# A nanobody against a DUF1858 domain

The binder covers a helical face and a neighbouring loop on a DUF1858 domain-containing protein from Bacillota. All structures and binding changes here come from a model's predictions, not from measurements.

Target: MTVTKQSVIGDVLDYNVDTAEFFFAIGMHCLGCPASRGETIEEACAVHGTDADELVAKINEFLAAKAAGKN

Starting nanobody: DVQLQESGGGSVQAGGSLTLSCTASGLIDDFNVMGWYRQAPGKERELIATIFRYIPPIYKDSVQGRFIITRDNTGDNTKSTVTLQMNRLKPEDTAVYYCNTINLIGGPETWGQGTRVTVSS

Folding the sequences together gives this model.
Amino acid sequence: MTVTKQSVIGDVLDYNVDTAEFFFAIGMHCLGCPASRGETIEEACAVHGTDADELVAKINEFLAAKAAGKN
Amino acid sequence: DVQLQESGGGSVQAGGSLTLSCTASGLIDDFNVMGWYRQAPGKERELIATIFRYIPPIYKDSVQGRFIITRDNTGDNTKSTVTLQMNRLKPEDTAVYYCNTINLIGGPETWGQGTRVTVSS
Repeated sequence: MTVTKQSVIGDVLDYNVDTAEFFFAIGMHCLGCPASRGETIEEACAVHGTDADELVAKINEFLAAKAAGKN
Repeated sequence: DVQLQESGGGSVQAGGSLTLSCTASGLIDDFNVMGWYRQAPGKERELIATIFRYIPPIYKDSVQGRFIITRDNTGDNTKSTVTLQMNRLKPEDTAVYYCNTINLIGGPETWGQGTRVTVSS
């Protein structure tokens, strides 16, 4: 899975739950609730005042490392 | 069932250092990370440090640069020890410190009993 700013957080978590750490780090402390799961990465980053492009890059780097077996 | 045992609390003068330890026994679910909270008298419990599996630790601004959270797994995979090194302590750091398992997706959490830290001016 390649993540974008338009990706829905619940779908990212369902693909790989280890991504939860990245969302928690920007201030999302209730990732199991419907409001959080239904947000896009862009929307969540706007709410928390963080850079969506940077978060997407970090998540994609992590997922690529997982696919290569490095983690 | 996970159980947490805290140690290392005590009294110290301002500018001093203390090291808190928290040993987790039992299996910690993949959705859980470990963290330290503190509660000063008359205040709400606040999260001050979180240690993750994949990303660098996160600290509350008031302790950033002074506190260091680390994790050390023993050779026995049923135990994990998380340490909070507290440097340049201030009277404002006086509180009961709790370790806990933080559920990243909102599920159940486990708390330690608390260890008291007193910083005298």

Numbering is sequential along each chain, without an antibody scheme. Edits are always in the binder, and each variant is compared with the parent sequence, the best design so far.

## The helical face

Q: Binder Val33 grazes target Glu21, Phe52 rests on target Glu21 and Phe24, and Ile58 on target Ala25. Does V33A+F52W+I58W improve predicted affinity?

A: No, it drops sharply, and no reliable pose emerges. Two tryptophans may crowd the helix, though no edit can be singled out.

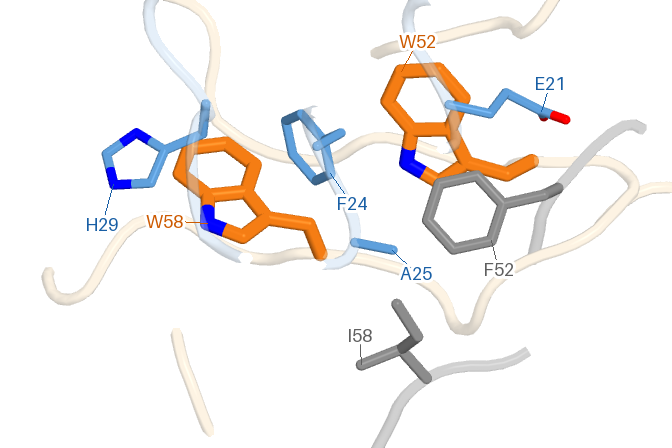
F52W and I58W near target Glu21, Phe24 and Ala25, with old side chains gray, new ones orange and target residues blue. Each close-up shows one of several predicted models, with close polar atoms joined by dashes; the text counts only contacts that most of the models share.

Q: Binder Ile102, in CDR3, lies against target Phe24. Would you expect I102F to help engagement?

A: No, it should hinder it. Phe102 still meets Phe24, while binder Arg53 gains a salt bridge to target Asp18 and binder Ile105 reaches target Val17. These contacts leave the decline unexplained.

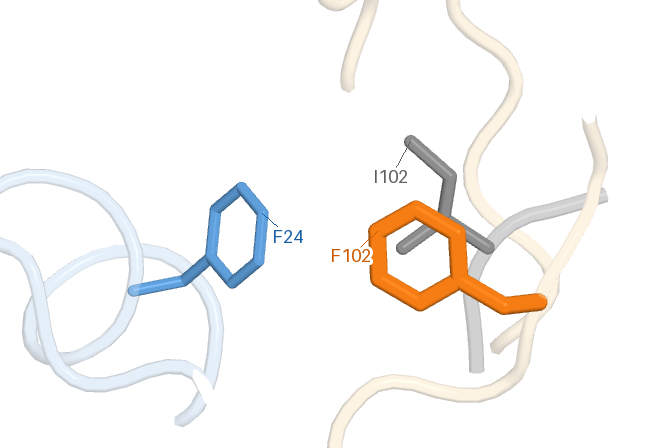
I102F beside target Phe24.

Q: Binder Phe31 touches target Val17, Phe52 target Glu21 and Phe24, and Leu104 target Ala20, Glu21 and Phe24. Should F31N+F52A+L104W bind worse than the parent sequence?

A: Yes, far worse in the prediction, with no dependable pose. Losing two rings while adding bulk at 104 probably spoils the fit.

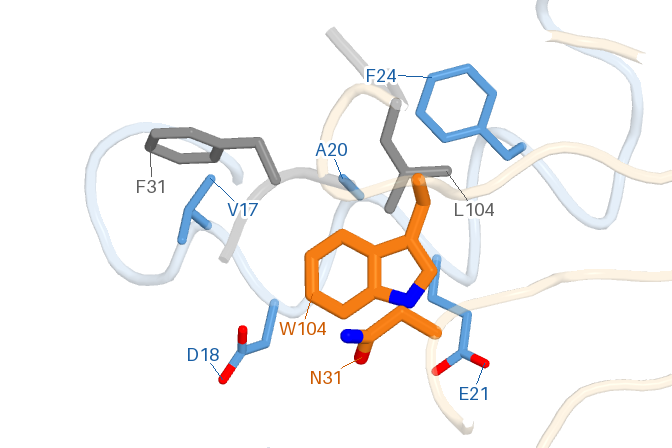
L104W and F31N near target Val17, Ala20, Glu21 and Phe24.

## CDR3 and the target loop

Q: Binder Ile102 and Leu104 share target Phe24, and Ile105 makes a backbone hydrogen bond with target Gly32. Is I102E+L104M+I105L a stronger binder?

A: Yes, it is predicted to be stronger, and becomes the parent sequence. Glu102 keeps Phe24 and hydrogen-bonds to target His29, Met104 adds a backbone bond with target Leu31, and Leu105 reaches target Val17. Binder Val33 and Phe52 also gain packing on the helix. Together, the edits seem to tie helix and loop into one binding site.

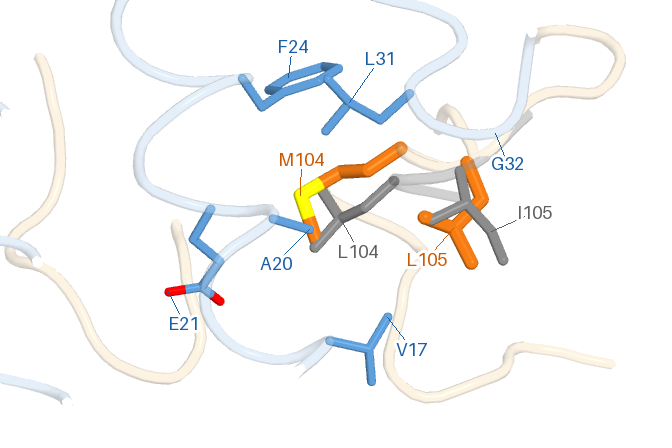
L104M and I105L with target Val17, Phe24, Leu31 and Gly32.

Q: Binder Pro108 has no lasting contact with the target. What is the expected affinity change for P108A?

A: An increase, so the edit is kept. Ala108 makes no steady contact either, but binder Leu105 gains a backbone bond with target Leu31. Removing proline's rigid ring may let CDR3 settle against the loop.

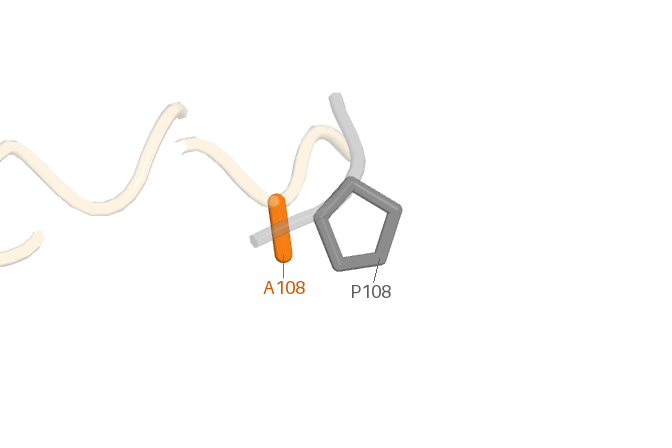
P108A, with no target residue close enough to draw.

Q: Binder Tyr54 hydrogen-bonds to target Asp18 and Glu21, Glu102 to target His29, and Met104 lies across target Ala20, Glu21 and Phe24. Is binding preserved in Y54H+E102D+M104L?

A: No, predicted binding is greatly reduced. His54 only brushes Glu21, Asp102 loses steady contact, and Leu104 trades Glu21 for the loop. Binder Arg53 and Ile55 lose their backbone bonds to Glu21. The shorter side chains at 54 and 102 may fail to reach their partners.

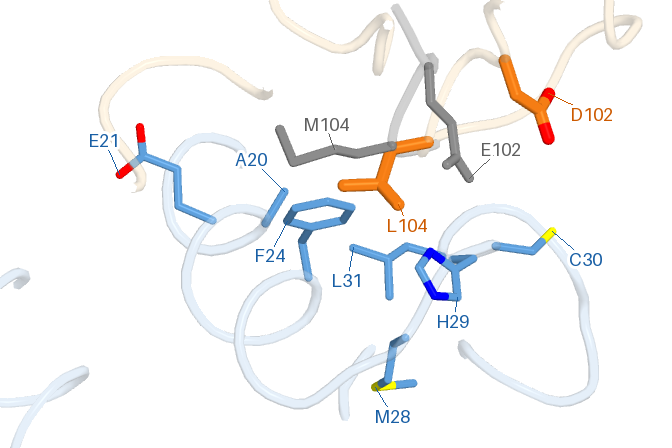
M104L and E102D near target Glu21, Phe24, His29 and Leu31.

Q: Binder Glu102 leans on target Phe24 and bonds to target His29. Can you tell whether E102F improves affinity?

A: No improvement is predicted; affinity drops steeply. Phe102 touches both residues but cannot make the hydrogen bond. This isolated edit suggests that the polar tip matters.

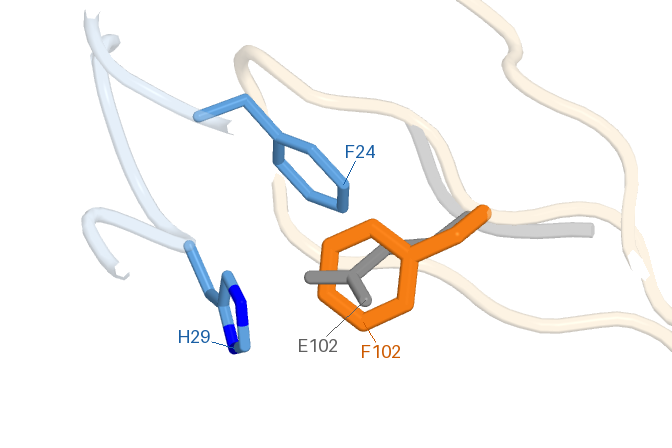
E102F with target Phe24 and His29.

## Around target Val17 and Phe24

Q: Binder Phe31, in CDR1, covers target Val17, and Ile58, in CDR2, covers target Ala25. Would you expect F31L+I58M to help engagement?

A: Yes, it should help, and both edits are carried forward. Each keeps its partner, and binder Leu105 now also packs against target Leu31. Flexible aliphatic chains may suit these small hydrophobic partners, although the credit cannot be divided.

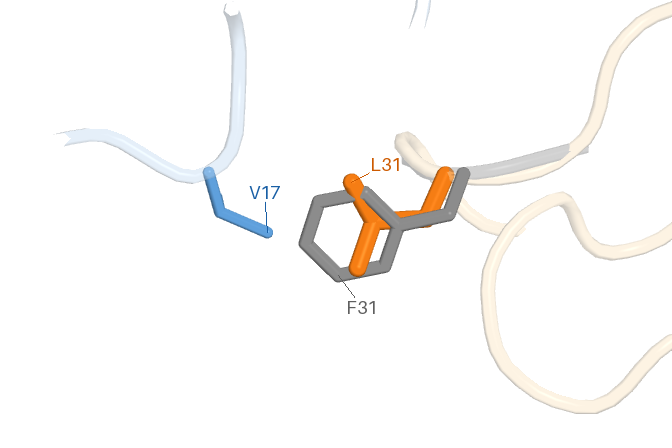
F31L beside target Val17.

Q: Binder Leu105 sits against target Val17 and Leu31, with backbone bonds to target Leu31 and Gly32. Should L105M bind worse than the parent sequence?

A: No, about the same in the model, and Leu105 stays. Met105 gives up the Leu31 packing but retains Val17 and both bonds, which apparently suffices.

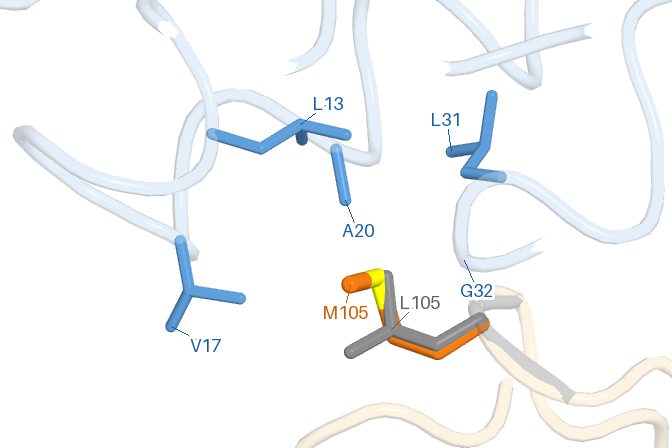
L105M with target Val17, Leu31 and Gly32.

Q: Binder Leu31 meets target Val17, while Gly107 just skims target Cys30. Is L31Y+G107Q a stronger binder?

A: No, it is predicted to be much weaker. Tyr31 keeps Val17 and Gln107 packs on Cys30, but binder Leu105 loses its packing and backbone bond with target Leu31. Added bulk at either position may displace CDR3.

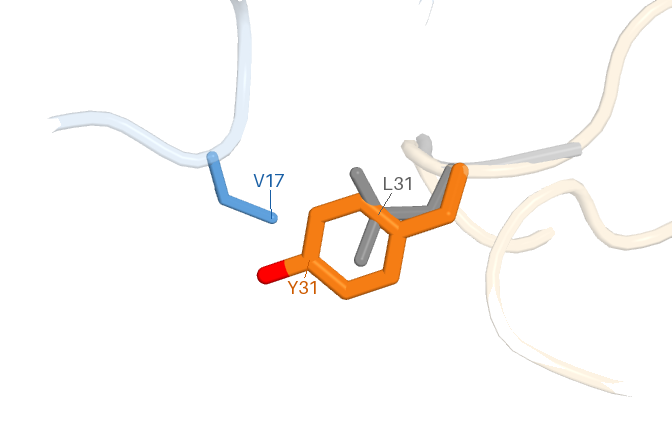
L31Y beside target Val17.

Q: Binder Glu102 bonds to target His29, and Met104 spans the helix while bonding to target Leu31. What is the expected affinity change for E102G+M104V?

A: A large decrease. Gly102 makes no lasting contact, and Val104 stays on the helix without the backbone bond. Binder Leu105 gains target Leu13, but losing two links to the loop probably outweighs that.

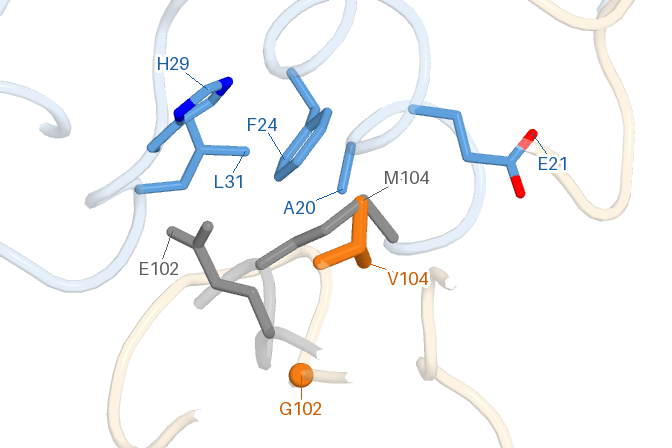
M104V and E102G near target Phe24, His29 and Leu31.

## CDR2 and the flanking loops

Q: Binder Tyr54 contacts target Asp18, Glu21, Phe62 and Lys66, Ile55 target Glu21 and Phe22, and Met104 target Ala20, Glu21 and Phe24. Is binding preserved in Y54H+I55L+M104L?

A: No, the model has it much reduced. His54 hardly reaches Glu21, Leu55 swaps Phe22 for Phe24, and Leu104 leaves Ala20 and Glu21. Binder Phe52 and Met58 both lose target Ala25, suggesting that CDR2 slips despite a new salt bridge from binder Arg53 to Glu21.

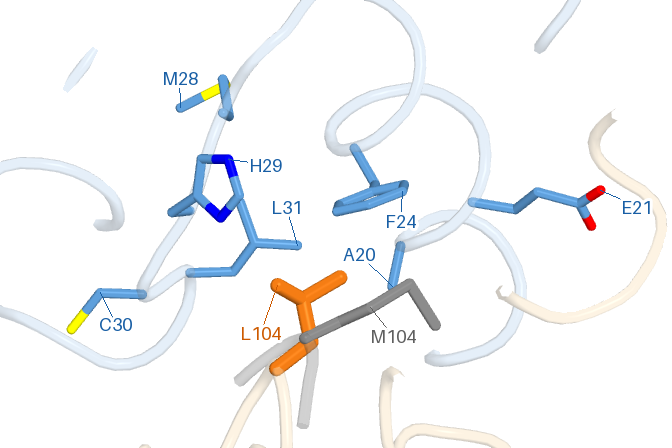
M104L near target Ala20, Glu21, Phe24 and Leu31.

Q: Binder Leu31 rests on target Val17, and Glu102 on target Phe24 and His29. Does L31W+E102Y improve predicted affinity?

A: No, it falls a long way, and the model cannot place the binder with confidence. The large rings may fit poorly, consistent with the earlier aromatic edits at both positions.

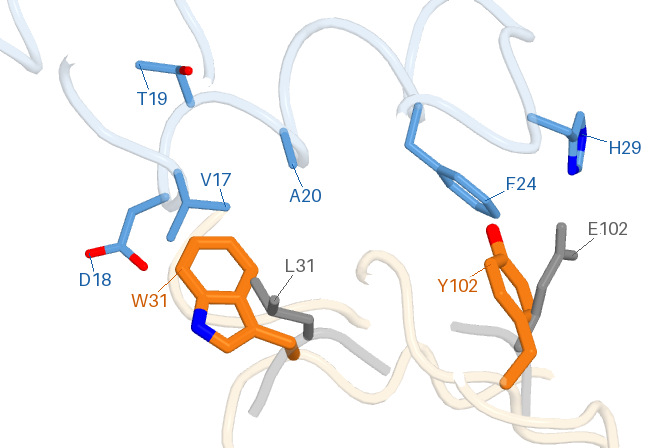
E102Y and L31W, laid onto the parent sequence's pose, near target Val17, Phe24 and His29.

Q: Binder Tyr54 hydrogen-bonds to target Asp18, Leu105 packs on target Val17 and Leu31, and Gly107 grazes target Cys30. Would you expect Y54F+L105R+G107D to help engagement?

A: No, it should hinder it severely. Without the hydroxyl, Phe54 loses the Asp18 bond and its contact with target Lys66. Arg105 keeps only backbone bonds, and Asp107 finds no steady partner. Both the polar and the hydrophobic losses could contribute.

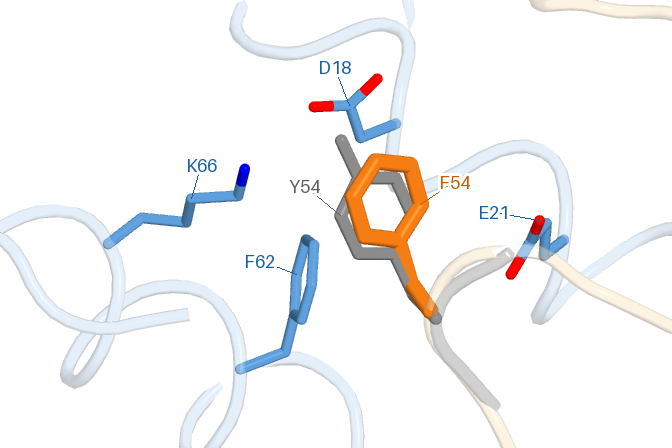
Y54F with target Asp18, Glu21, Phe62 and Lys66.

Q: Binder Arg53 and Ile55 bond to target Glu21 through their backbones, Ile55 also touches target Phe22, and Met58 covers target Ala25. Should R53S+I55L+M58I bind worse than the parent sequence?

A: Yes, predicted binding is worse. All these contacts survive, so they offer no explanation. Losing arginine's positive charge near the acidic helix is one possibility.

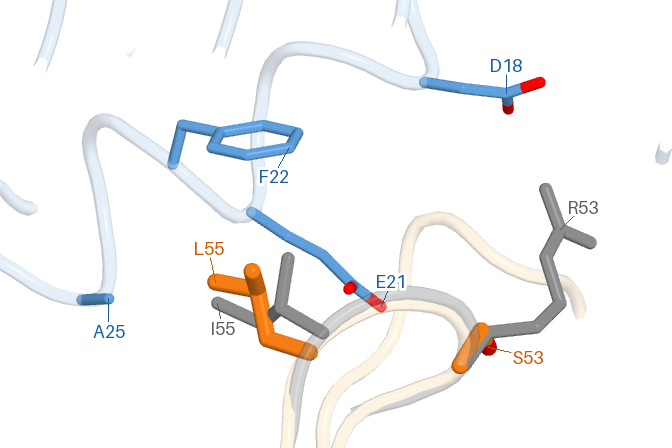
I55L and R53S near target Asp18, Glu21 and Phe22.

Q: Binder Tyr54 holds target Asp18 and Glu21, Met58 meets target Ala25, and Met104 bridges helix and loop. Is Y54H+M58P+M104L a stronger binder?

A: No, it is computed to be far weaker. The pose moves, His54 and Pro58 lose steady contact, and Leu104 touches only target Phe24 and Leu31. CDR2 also loses its backbone bonds to Glu21, seemingly its anchor. Y54H and M104L always appear together, so their effects cannot be separated.

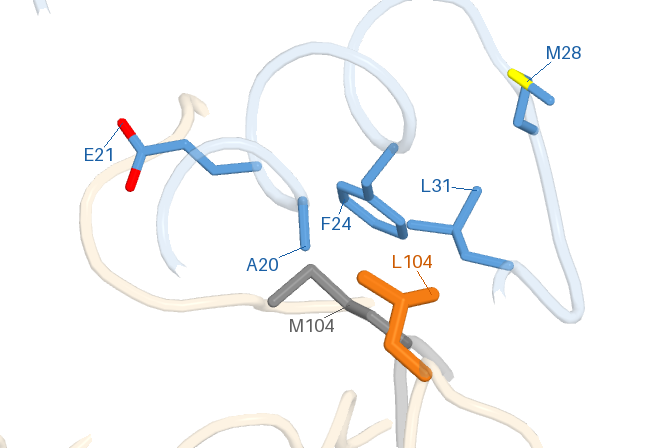
M104L with target Ala20, Glu21, Phe24 and Leu31.

Q: Binder Val33 and Glu102 both touch target Phe24, Glu102 bonds to target His29, and Leu105 packs on target Val17 and Leu31. What is the expected affinity change for V33Q+E102K+L105V?

A: A marked decrease. Gln33 and Lys102 retain their contacts, including the His29 bond, so that bond alone is not enough. Val105 keeps its backbone bonds but loses both packing partners, probably because it is too short. The charge reversal at 102 may also matter.

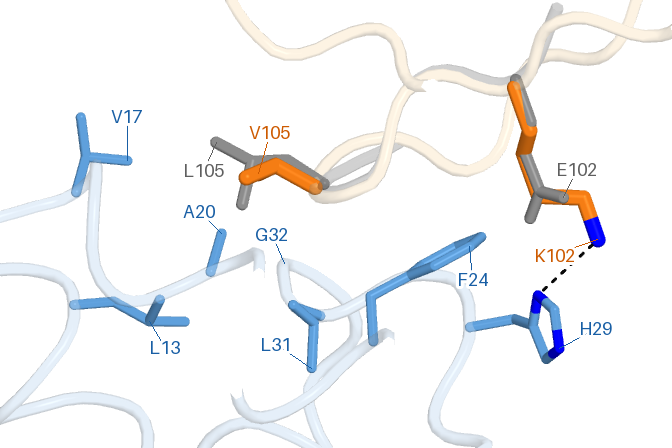
L105V and E102K near target Val17, Phe24, His29 and Leu31.

## The whole interface

The best design carries F31L+I58M+I102E+L104M+I105L+P108A. It is predicted to bind far better than the starting nanobody, with a confidently modelled interface.

Final sequence: DVQLQESGGGSVQAGGSLTLSCTASGLIDDLNVMGWYRQAPGKERELIATIFRYIPPMYKDSVQGRFIITRDNTGDNTKSTVTLQMNRLKPEDTAVYYCNTENMLGGAETWGQGTRVTVSS

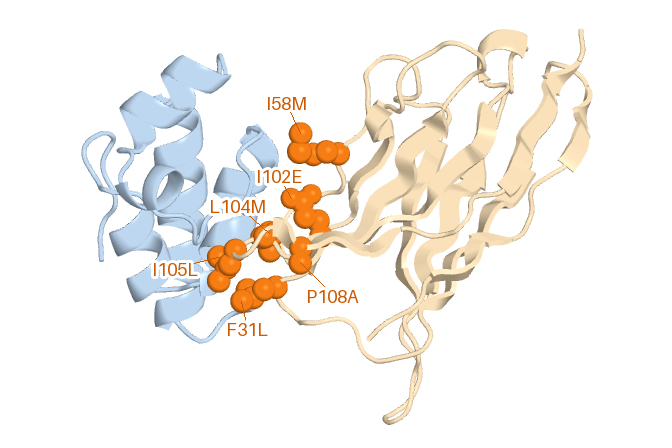
The final complex, with the target pale blue, the binder pale orange and side chains that differ from the start as orange spheres.

The predictions favor a binder that holds both helix and loop. On the helix, binder Tyr54 offers a ring to target Phe62 and a hydroxyl to target Asp18, while the backbone of binder residues 53 to 55 bonds to target Glu21. Hydrophobic binder residues surround this anchor: Leu31 on target Val17, Val33 and Phe52 on target Phe24, Ile55 on target Phe22, and Met58 on target Ala25.

In CDR3, the predictions favor glutamate at 102 for target His29, methionine across the helix at 104, and leucine or methionine at 105, with backbone bonds to target Leu31 and Gly32. Alanine is preferred to proline at 108.

The clearest thing to avoid is phenylalanine at 102. Judging only from combined edits, the predictions also discourage large rings at 31, replacing Tyr54 or Gly107, and short or charged side chains at 105.